# A minibinder against an S4 domain protein

The surface this binder initially covers runs from the target's amino-terminal helices and the basic loop between them, across a hydrophobic patch, to its carboxy-terminal stretch. The target is an RNA-binding S4 domain-containing protein from Bacteroidota. All structures and binding effects here are computed, not measured.

Target sequence: MRIDKYTWVVRLFKTRTLATKACDAEKVKLNGVFVKPSKLIAVGDEISVKIILIWRSFKVLDIPKSRIGAKLVNQYLLETTTAADLQLLEEVQQQQHQNKLLGIKGRPTKKVRRDLDKLND

Starting binder, 93 residues: DDEELERLMLLAKFAIQPPAGDEQIREAARMAEELGLRALARILRELARAYAAQEGVEGEEGEEGRRIEARIDSLIDRIERFLEELEREAERQ

The predicted pose of the binder on its target:
């Protein structure tokens, strides 16, 4: 199975397009190496996915034929992310570490807010 | 104010990436509304509805599932552009 399809069927991405784009953007690794979305995966491979600044890693336990329900994901993936990175991810999801990871340095002006709103018409 | 904007940007970035749920997206939408970013708030609420609709279409790909995924893709692209502009403005200041 292609890695872009696999990461979508096991719910690492909400859409197949997002999975393909993540591979092309070097946000997906197979066994520590950036790969094209067409790269085939096998049971026992390690897949890493970049979330903001943190890599989550997973071991492939099995390959489903079609997209699985959320409750079944742990039958196909084993998370192998380091405890330090898991803790950092949890801290990023909590308010107290958010500013350090985003690098946000200032507040947008009223003009910028209006311009940004126009981009989403 | 600055802390709230930074929190909003973090929540929105997580909302478009796994393992985001609709609760995180709805929280980001509330914060965007409070900060006066009404277009972003609307897009985030639409994304939460699209995620909820996707959970109602389980299993194999169908025409409805493909339409929902295309909607999610479009909404995420718009959110990403919005966040990129916010980051550029923050860097200029």
């Amino acid at each position: 199975m292609r890695i872009d399809k696999y990461t979508w069927v096991v719910r690492l991405f909400k859409t197949r397009t997002l999975a393909t784009k993540a591979c092309d953007a070097e946000k997906v690794k197979l066994n520590g190496v950036f790969v094209k979305p067409s790269k085939l995966i096998a049971v026992g491979d390690e897949i890493s996915v970049k979330i903001i600044l943190i890599w989550r890693s997973f071991k492939v336990l099995d390959i489903p034929k079609s997209r699985i329900g959320a409750k079944l994901v742990n039958q196909y993936l084993l998370e192998t992310t380091t405890a330090a990175d898991l803790q950092l991810l949890e801290e990023v999801q909590q308010q107290q570490h958010q500013n350090k990871l985003l690098g946000i340095k200032g507040r947008p002006t009223k003009k910028v807010r209006r311009d940004l709103d126009k981009l989403n018409d | 104010d600055d802390e709230e904007l930074e929190r909003l940007m973090l929540l929105a970035k997580f909302a478009i990436q796994p393992p985001a749920g609709d609760e995180q997206i709805r929280e980001a939408a509330r914060m965007a509304e409070e900060l006066g970013l009404r277009a972003l708030a609307r897009i985030l609420r639409e994304l939460a509805r699209a995620y909820a609709a996707q959970e109602g279409v389980e299993g194999e790909e169908g025409e409805e599932g493909r339409r929902i995924e295309a909607r999610i893709d479009s909404l995420i692209d718009r959110i990403e552009r919005f966040l990129e502009e916010l980051e550029r403005e923050a860097e200029r200041q």

Each design is compared with the parent sequence, the best so far, and its replacements are carried forward only if it improves on that parent.

## Helical contacts and the amino terminus

Does replacing E with I at position 55 and I with L at position 72 make this binder stickier? Binder E55 forms a salt bridge with target R11, and binder I72 rests against target T15. No, it is predicted to be less sticky, and the complex cannot be modelled reliably. Isoleucine cannot pair with arginine, and leucine may fit T15 less well, so either could be responsible.

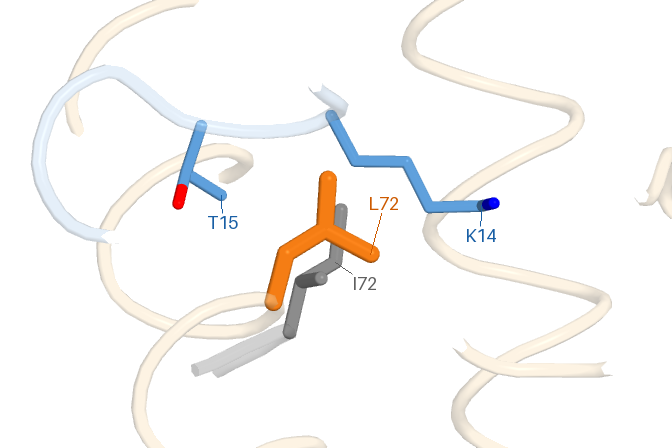
I to L at position 72 near target K14 and T15, with the old side chain in gray, the new one in orange and target residues in blue. These views use one predicted model apiece and draw its polar contacts as dashes; only those that persist from model to model count as bonds in the text.

Do M to K at position 9 and I to T at position 43 compromise recognition? The methionine lies against target I104 and the isoleucine against target N120. No, predicted recognition is about the same. Neither new residue holds a contact, and the binder shifts, bringing its L10 against target Q96. The old contacts seem dispensable.

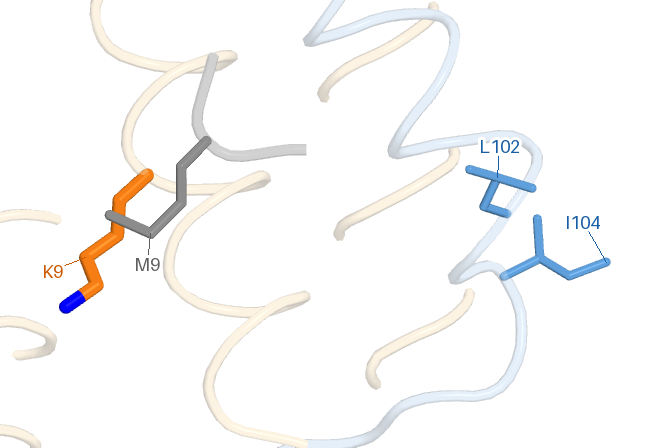
M to K at position 9, with target L102 and I104.

How do D to I at position 1 and E to L at position 85 affect the bound state? The aspartate pairs with target R107, and the glutamate leans on target L116. The modelled bound state is essentially as stable as before. The isoleucine only grazes target P108, while the leucine meets target L116 and L119. Added hydrophobic contact may offset the lost salt bridges to R107, or neither may matter much.

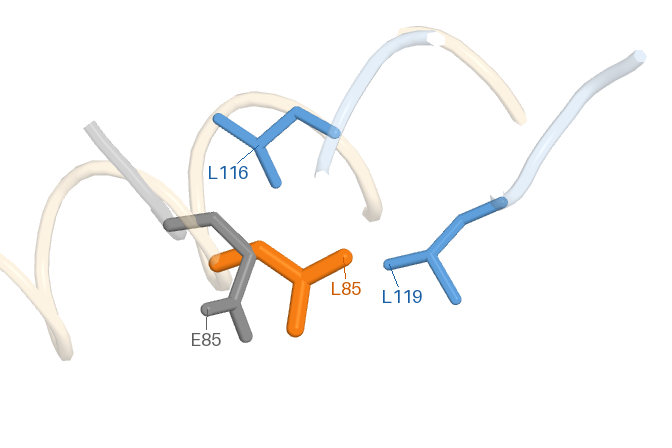
E to L at position 85, with target L116 and L119.

Do D to Q at position 2 and I to V at position 43 enhance binding? Binder D2 also pairs with target R107, and binder I43 touches target N120. No, predicted binding hardly changes. The glutamine hydrogen-bonds to the backbone of target K105, and the valine makes no lasting contact. Neither the salt bridge nor the isoleucine appears essential.

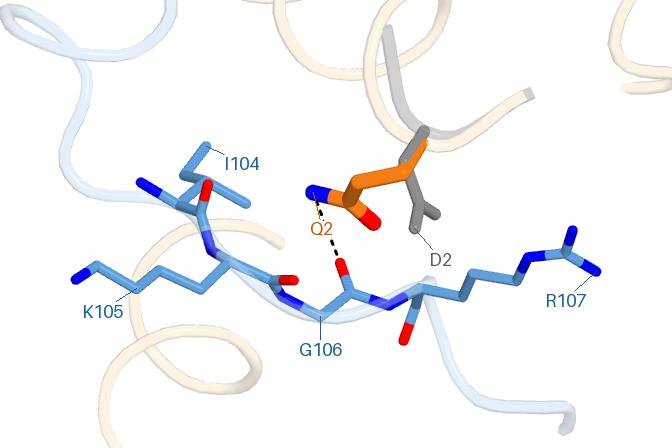
D to Q at position 2, with target I104, K105, G106 and R107.

## Loops and helix 4

Where does a design with A to T at position 20 and E to K at position 58 rank? The alanine's backbone hydrogen-bonds to target K14, while the glutamate has no stable partner. It is predicted to be level with the parent sequence. The threonine keeps the bond, plausibly because it needs only the backbone. The lysine stays free, and new salt bridges from binder E60 to target R11 and R67 bring no evident gain.

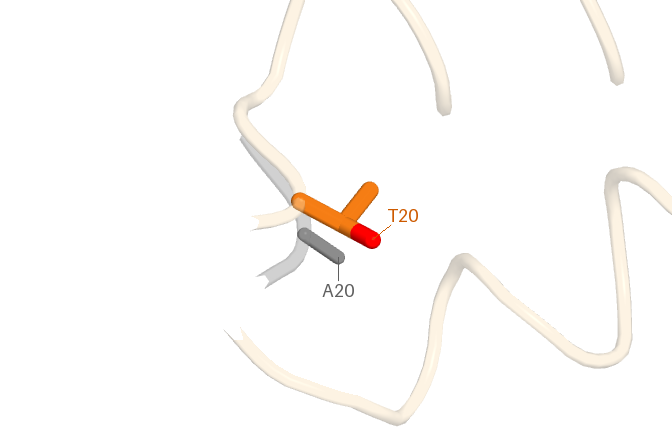
A to T at position 20, with no target residue near enough to be drawn.

Is the binder stickier with E to D at position 60 and E to L at position 69? Binder E60 touches target S66, while binder E69 hydrogen-bonds to target W8 and lies against W8 and T15. No, the prediction is less sticky, with no dependable bound arrangement. Leucine cannot accept that hydrogen bond, which is a likely cause, although the shorter aspartate may contribute.

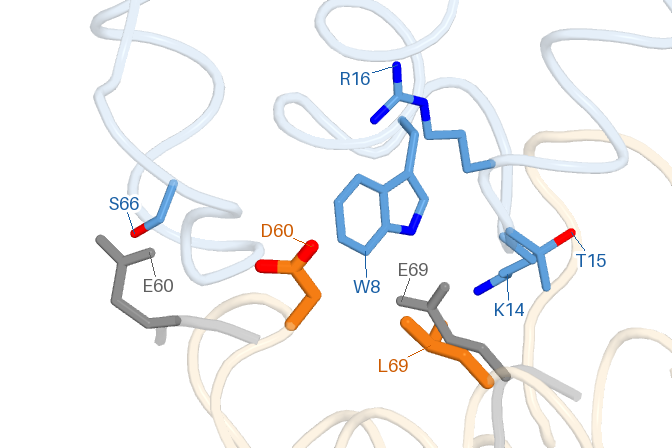
E to L at position 69 and E to D at position 60, with target W8, K14, T15, R16 and S66.

Does recognition suffer from E to I at position 85 and A to D at position 90? The glutamate contacts target L116, and the alanine brushes target I104 through G106. No, computed recognition is largely unaffected. The isoleucine reaches target L116 and L119, and the aspartate hydrogen-bonds to the backbone of target K105. Again, extra contact with this end of the target seems to buy little.

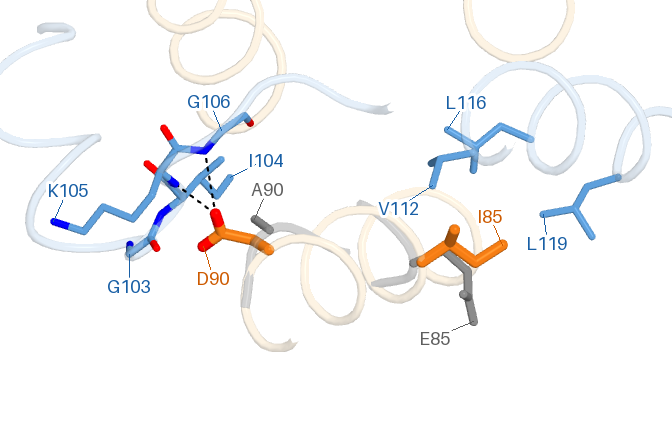
A to D at position 90 and E to I at position 85, with target residues including K105, L116 and L119.

What do F to L at position 14 and R to Q at position 78 do to the bound state? The phenylalanine sits among target I52, L89, V92 and Q93, and the arginine hydrogen-bonds to the backbone of target N120. Predicted stability is about unaltered. The leucine retains I52 and Q93, and the glutamine only skims N120. A smaller hydrophobic side chain apparently suffices in this patch.

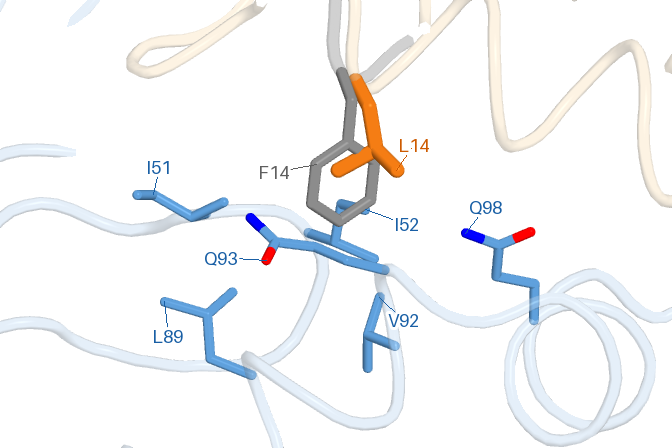
F to L at position 14, with target residues including I52, L89, V92 and Q93.

Is binding enhanced by L to G at position 40 and E to R at position 85? The leucine scarcely reaches target D117, and the glutamate rests on target L116. Yes, predicted binding improves, and this becomes the parent sequence. The glycine grazes target L116, and the arginine target D115 and K118. The binder resettles: its L11 meets target Q96, its V57 backbone bonds to target R11, and its E58 touches target G69. The gain may come from this repositioning, but neither replacement can be credited alone.

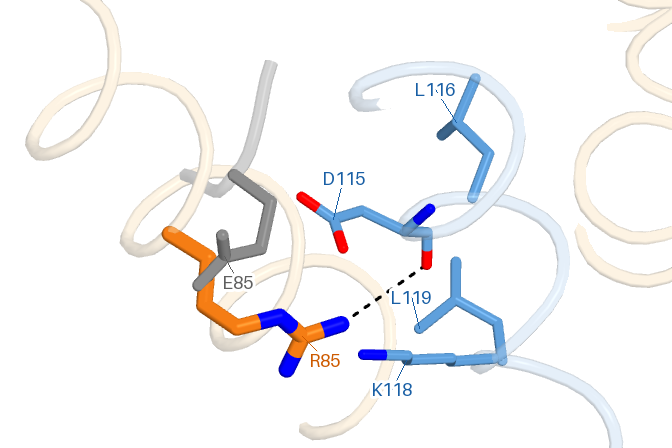
E to R at position 85, with target D115, L116, K118 and L119.

## Along helix 1

How does a design with L to Q at position 8 and L to E at position 11 rank? Binder L8 has no lasting target contact, while binder L11 now lies against target Q96. It is predicted to fall far below the parent sequence, with no trustworthy placement on the target. A charge may be unwelcome at position 11, and losing these leucines could also disturb the binder's own packing.

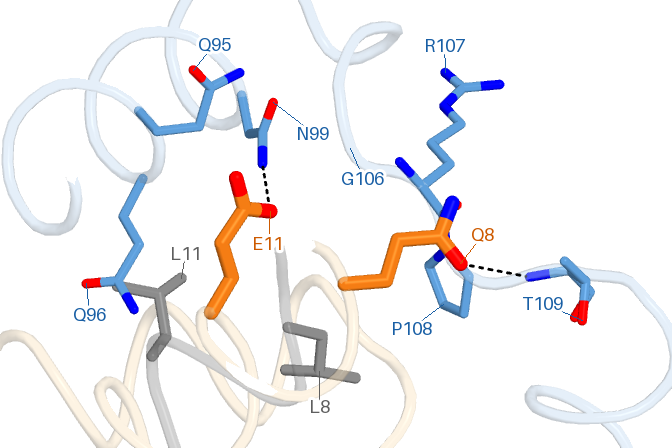
L to E at position 11 and L to Q at position 8, with target residues including Q95, Q96 and N99.

Do E to L at position 4 and L to M at position 5 make the binder stickier? The glutamate touches target I104 and hydrogen-bonds to the backbone of target K105, and the leucine contacts target V112. No, the modelled binder is about equally sticky. It shifts, leaving position 4 free and the methionine against target P108, which suggests that these contacts are loosely constrained.

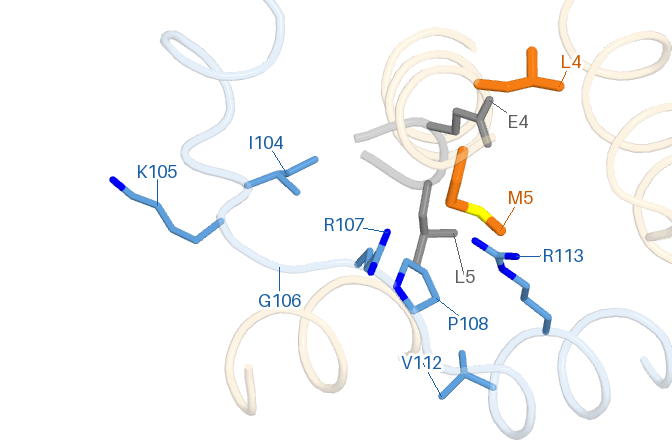
E to L at position 4 and L to M at position 5, with target residues including I104, K105, P108 and V112.

Is recognition compromised by L to R at position 11 and E to Q at position 27? The leucine rests on target Q96, and the glutamate lightly brushes target Q96 and K100. Yes, predicted recognition is severely compromised, and no reliable complex emerges. Designs with either sign of charge at position 11 have now fared badly, pointing to the lost leucine, though each carries another replacement.

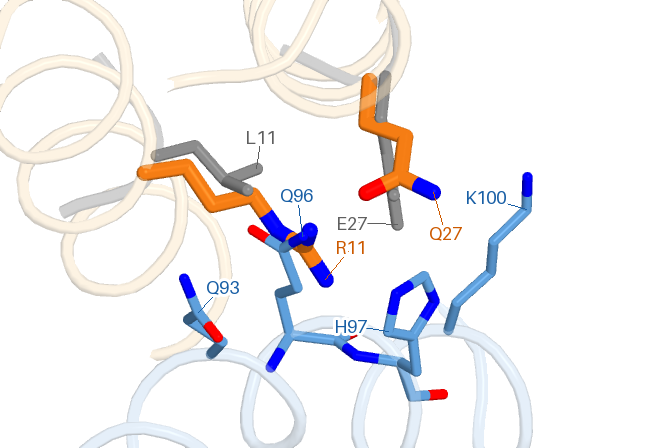
L to R at position 11 and E to Q at position 27, laid onto the earlier design's pose, with target Q93, Q96, H97 and K100.

How does the bound state respond to E to F at position 4 and L to K at position 11? The glutamate contacts target I104 and K105, and the leucine target Q96. The bound state is predicted to be destabilised. The phenylalanine finds no partner, and the lysine lies against target Q95. The binder shifts, breaking hydrogen bonds from its A20 to target K14 and its E69 to target W8. Since position 4 tolerates leucine, the charge at 11 is the likelier cause.

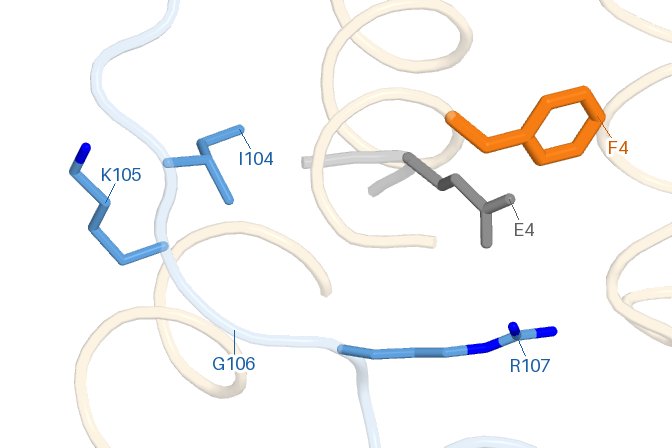
E to F at position 4, with target I104, K105, G106 and R107.

Do D to G at position 1 and E to A at position 4 enhance binding? The aspartate skims target G106 through P108, and the glutamate bonds to the backbone of target K105. No, computed binding is much the same. Neither new residue keeps a contact, suggesting that these acidic side chains contribute little. Binder A20 also loses its bond to target K14, so that loss need not be costly.

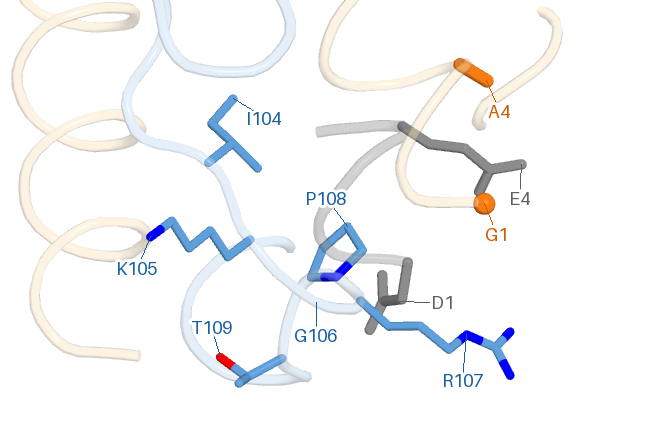
E to A at position 4 and D to G at position 1, with target I104 through T109.

## Connecting loops and helix ends

Where do P to L at position 19 and G to A at position 56 place the binder? The proline only brushes target I51 and R56, and the glycine has no steady partner. Its predicted binding is far above that of the parent sequence, which it replaces. The leucine nestles against target L12, R56 and F58 and forms a backbone-to-backbone hydrogen bond with L12, while binder Q17 and P18 close on target I51. Unlike proline, leucine has a backbone NH to donate, which together with its hydrophobic reach probably explains the gain. The alanine makes no stable contact, but may help by steadying helix 3.

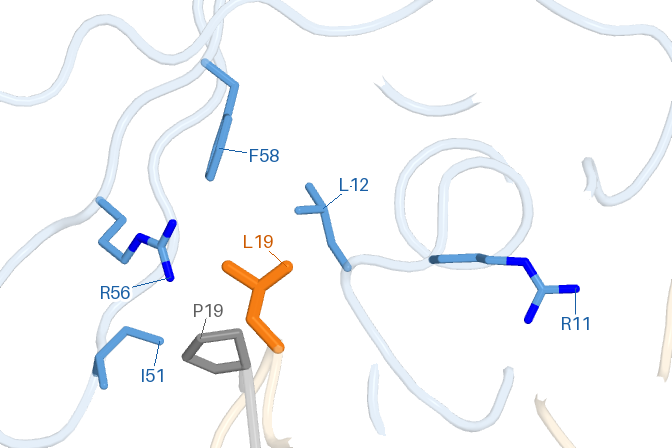
P to L at position 19, with target R11, L12, I51, R56 and F58.

Does the binder become stickier with D to G at position 2 and L to K at position 37? The aspartate now barely reaches target R107, P108 and R113, and the leucine lies against target R113 and L116. Yes, it is predicted to be stickier, and both replacements are kept. Neither new residue holds the target, and the binder shifts, releasing target L116 and L119 from its F82. These lost contacts do not explain the improvement.

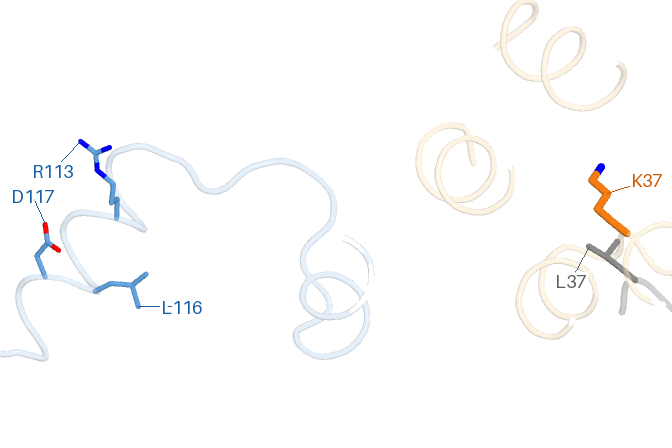
L to K at position 37, with target R113, L116 and D117.

## What this surface asks of a binder

That design is the best overall, predicted to bind far better than the start, with a confidently modelled interface. It carries G2, L19, K37, G40, A56 and R85.

Final binder: DGEELERLMLLAKFAIQPLAGDEQIREAARMAEELGKRAGARILRELARAYAAQEAVEGEEGEEGRRIEARIDSLIDRIERFLERLEREAERQ

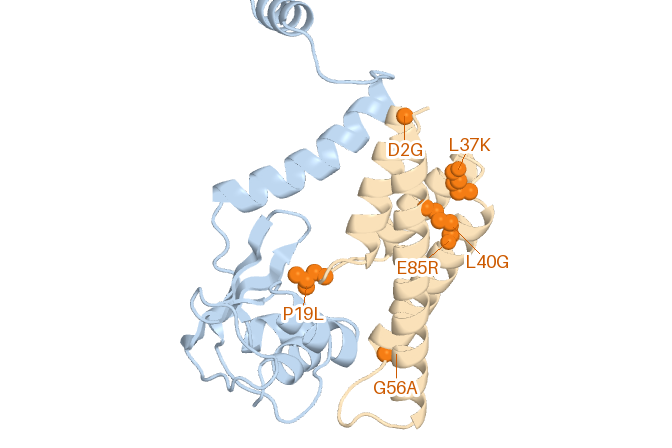
The whole final complex, with the target in pale blue, the binder in pale orange and side chains that differ from the start as orange spheres.

The predictions favor a grip on the target's W8 to L18 stretch and the neighbouring hydrophobic patch. Binder position 19 suits a hydrophobic residue with a free backbone NH, facing target L12, R56 and F58. Position 14 suits phenylalanine or leucine near target I52, beside binder Q17 and P18.

On the polar side, the models favor keeping binder E69 bonded to target W8, and binder E55, which finally pairs with target K14. Binder I72 and D73 sit against target T15, although the aspartate is never varied. All of the replacements come in pairs, so these individual roles remain inferences.

The predictions argue against a charge at binder position 11, even though its leucine is not among the final contacts, and against trading the glutamates at 55 and 69 for hydrophobic residues. They give little reason to pursue the target from I104 onward, which the final modelled interface leaves out.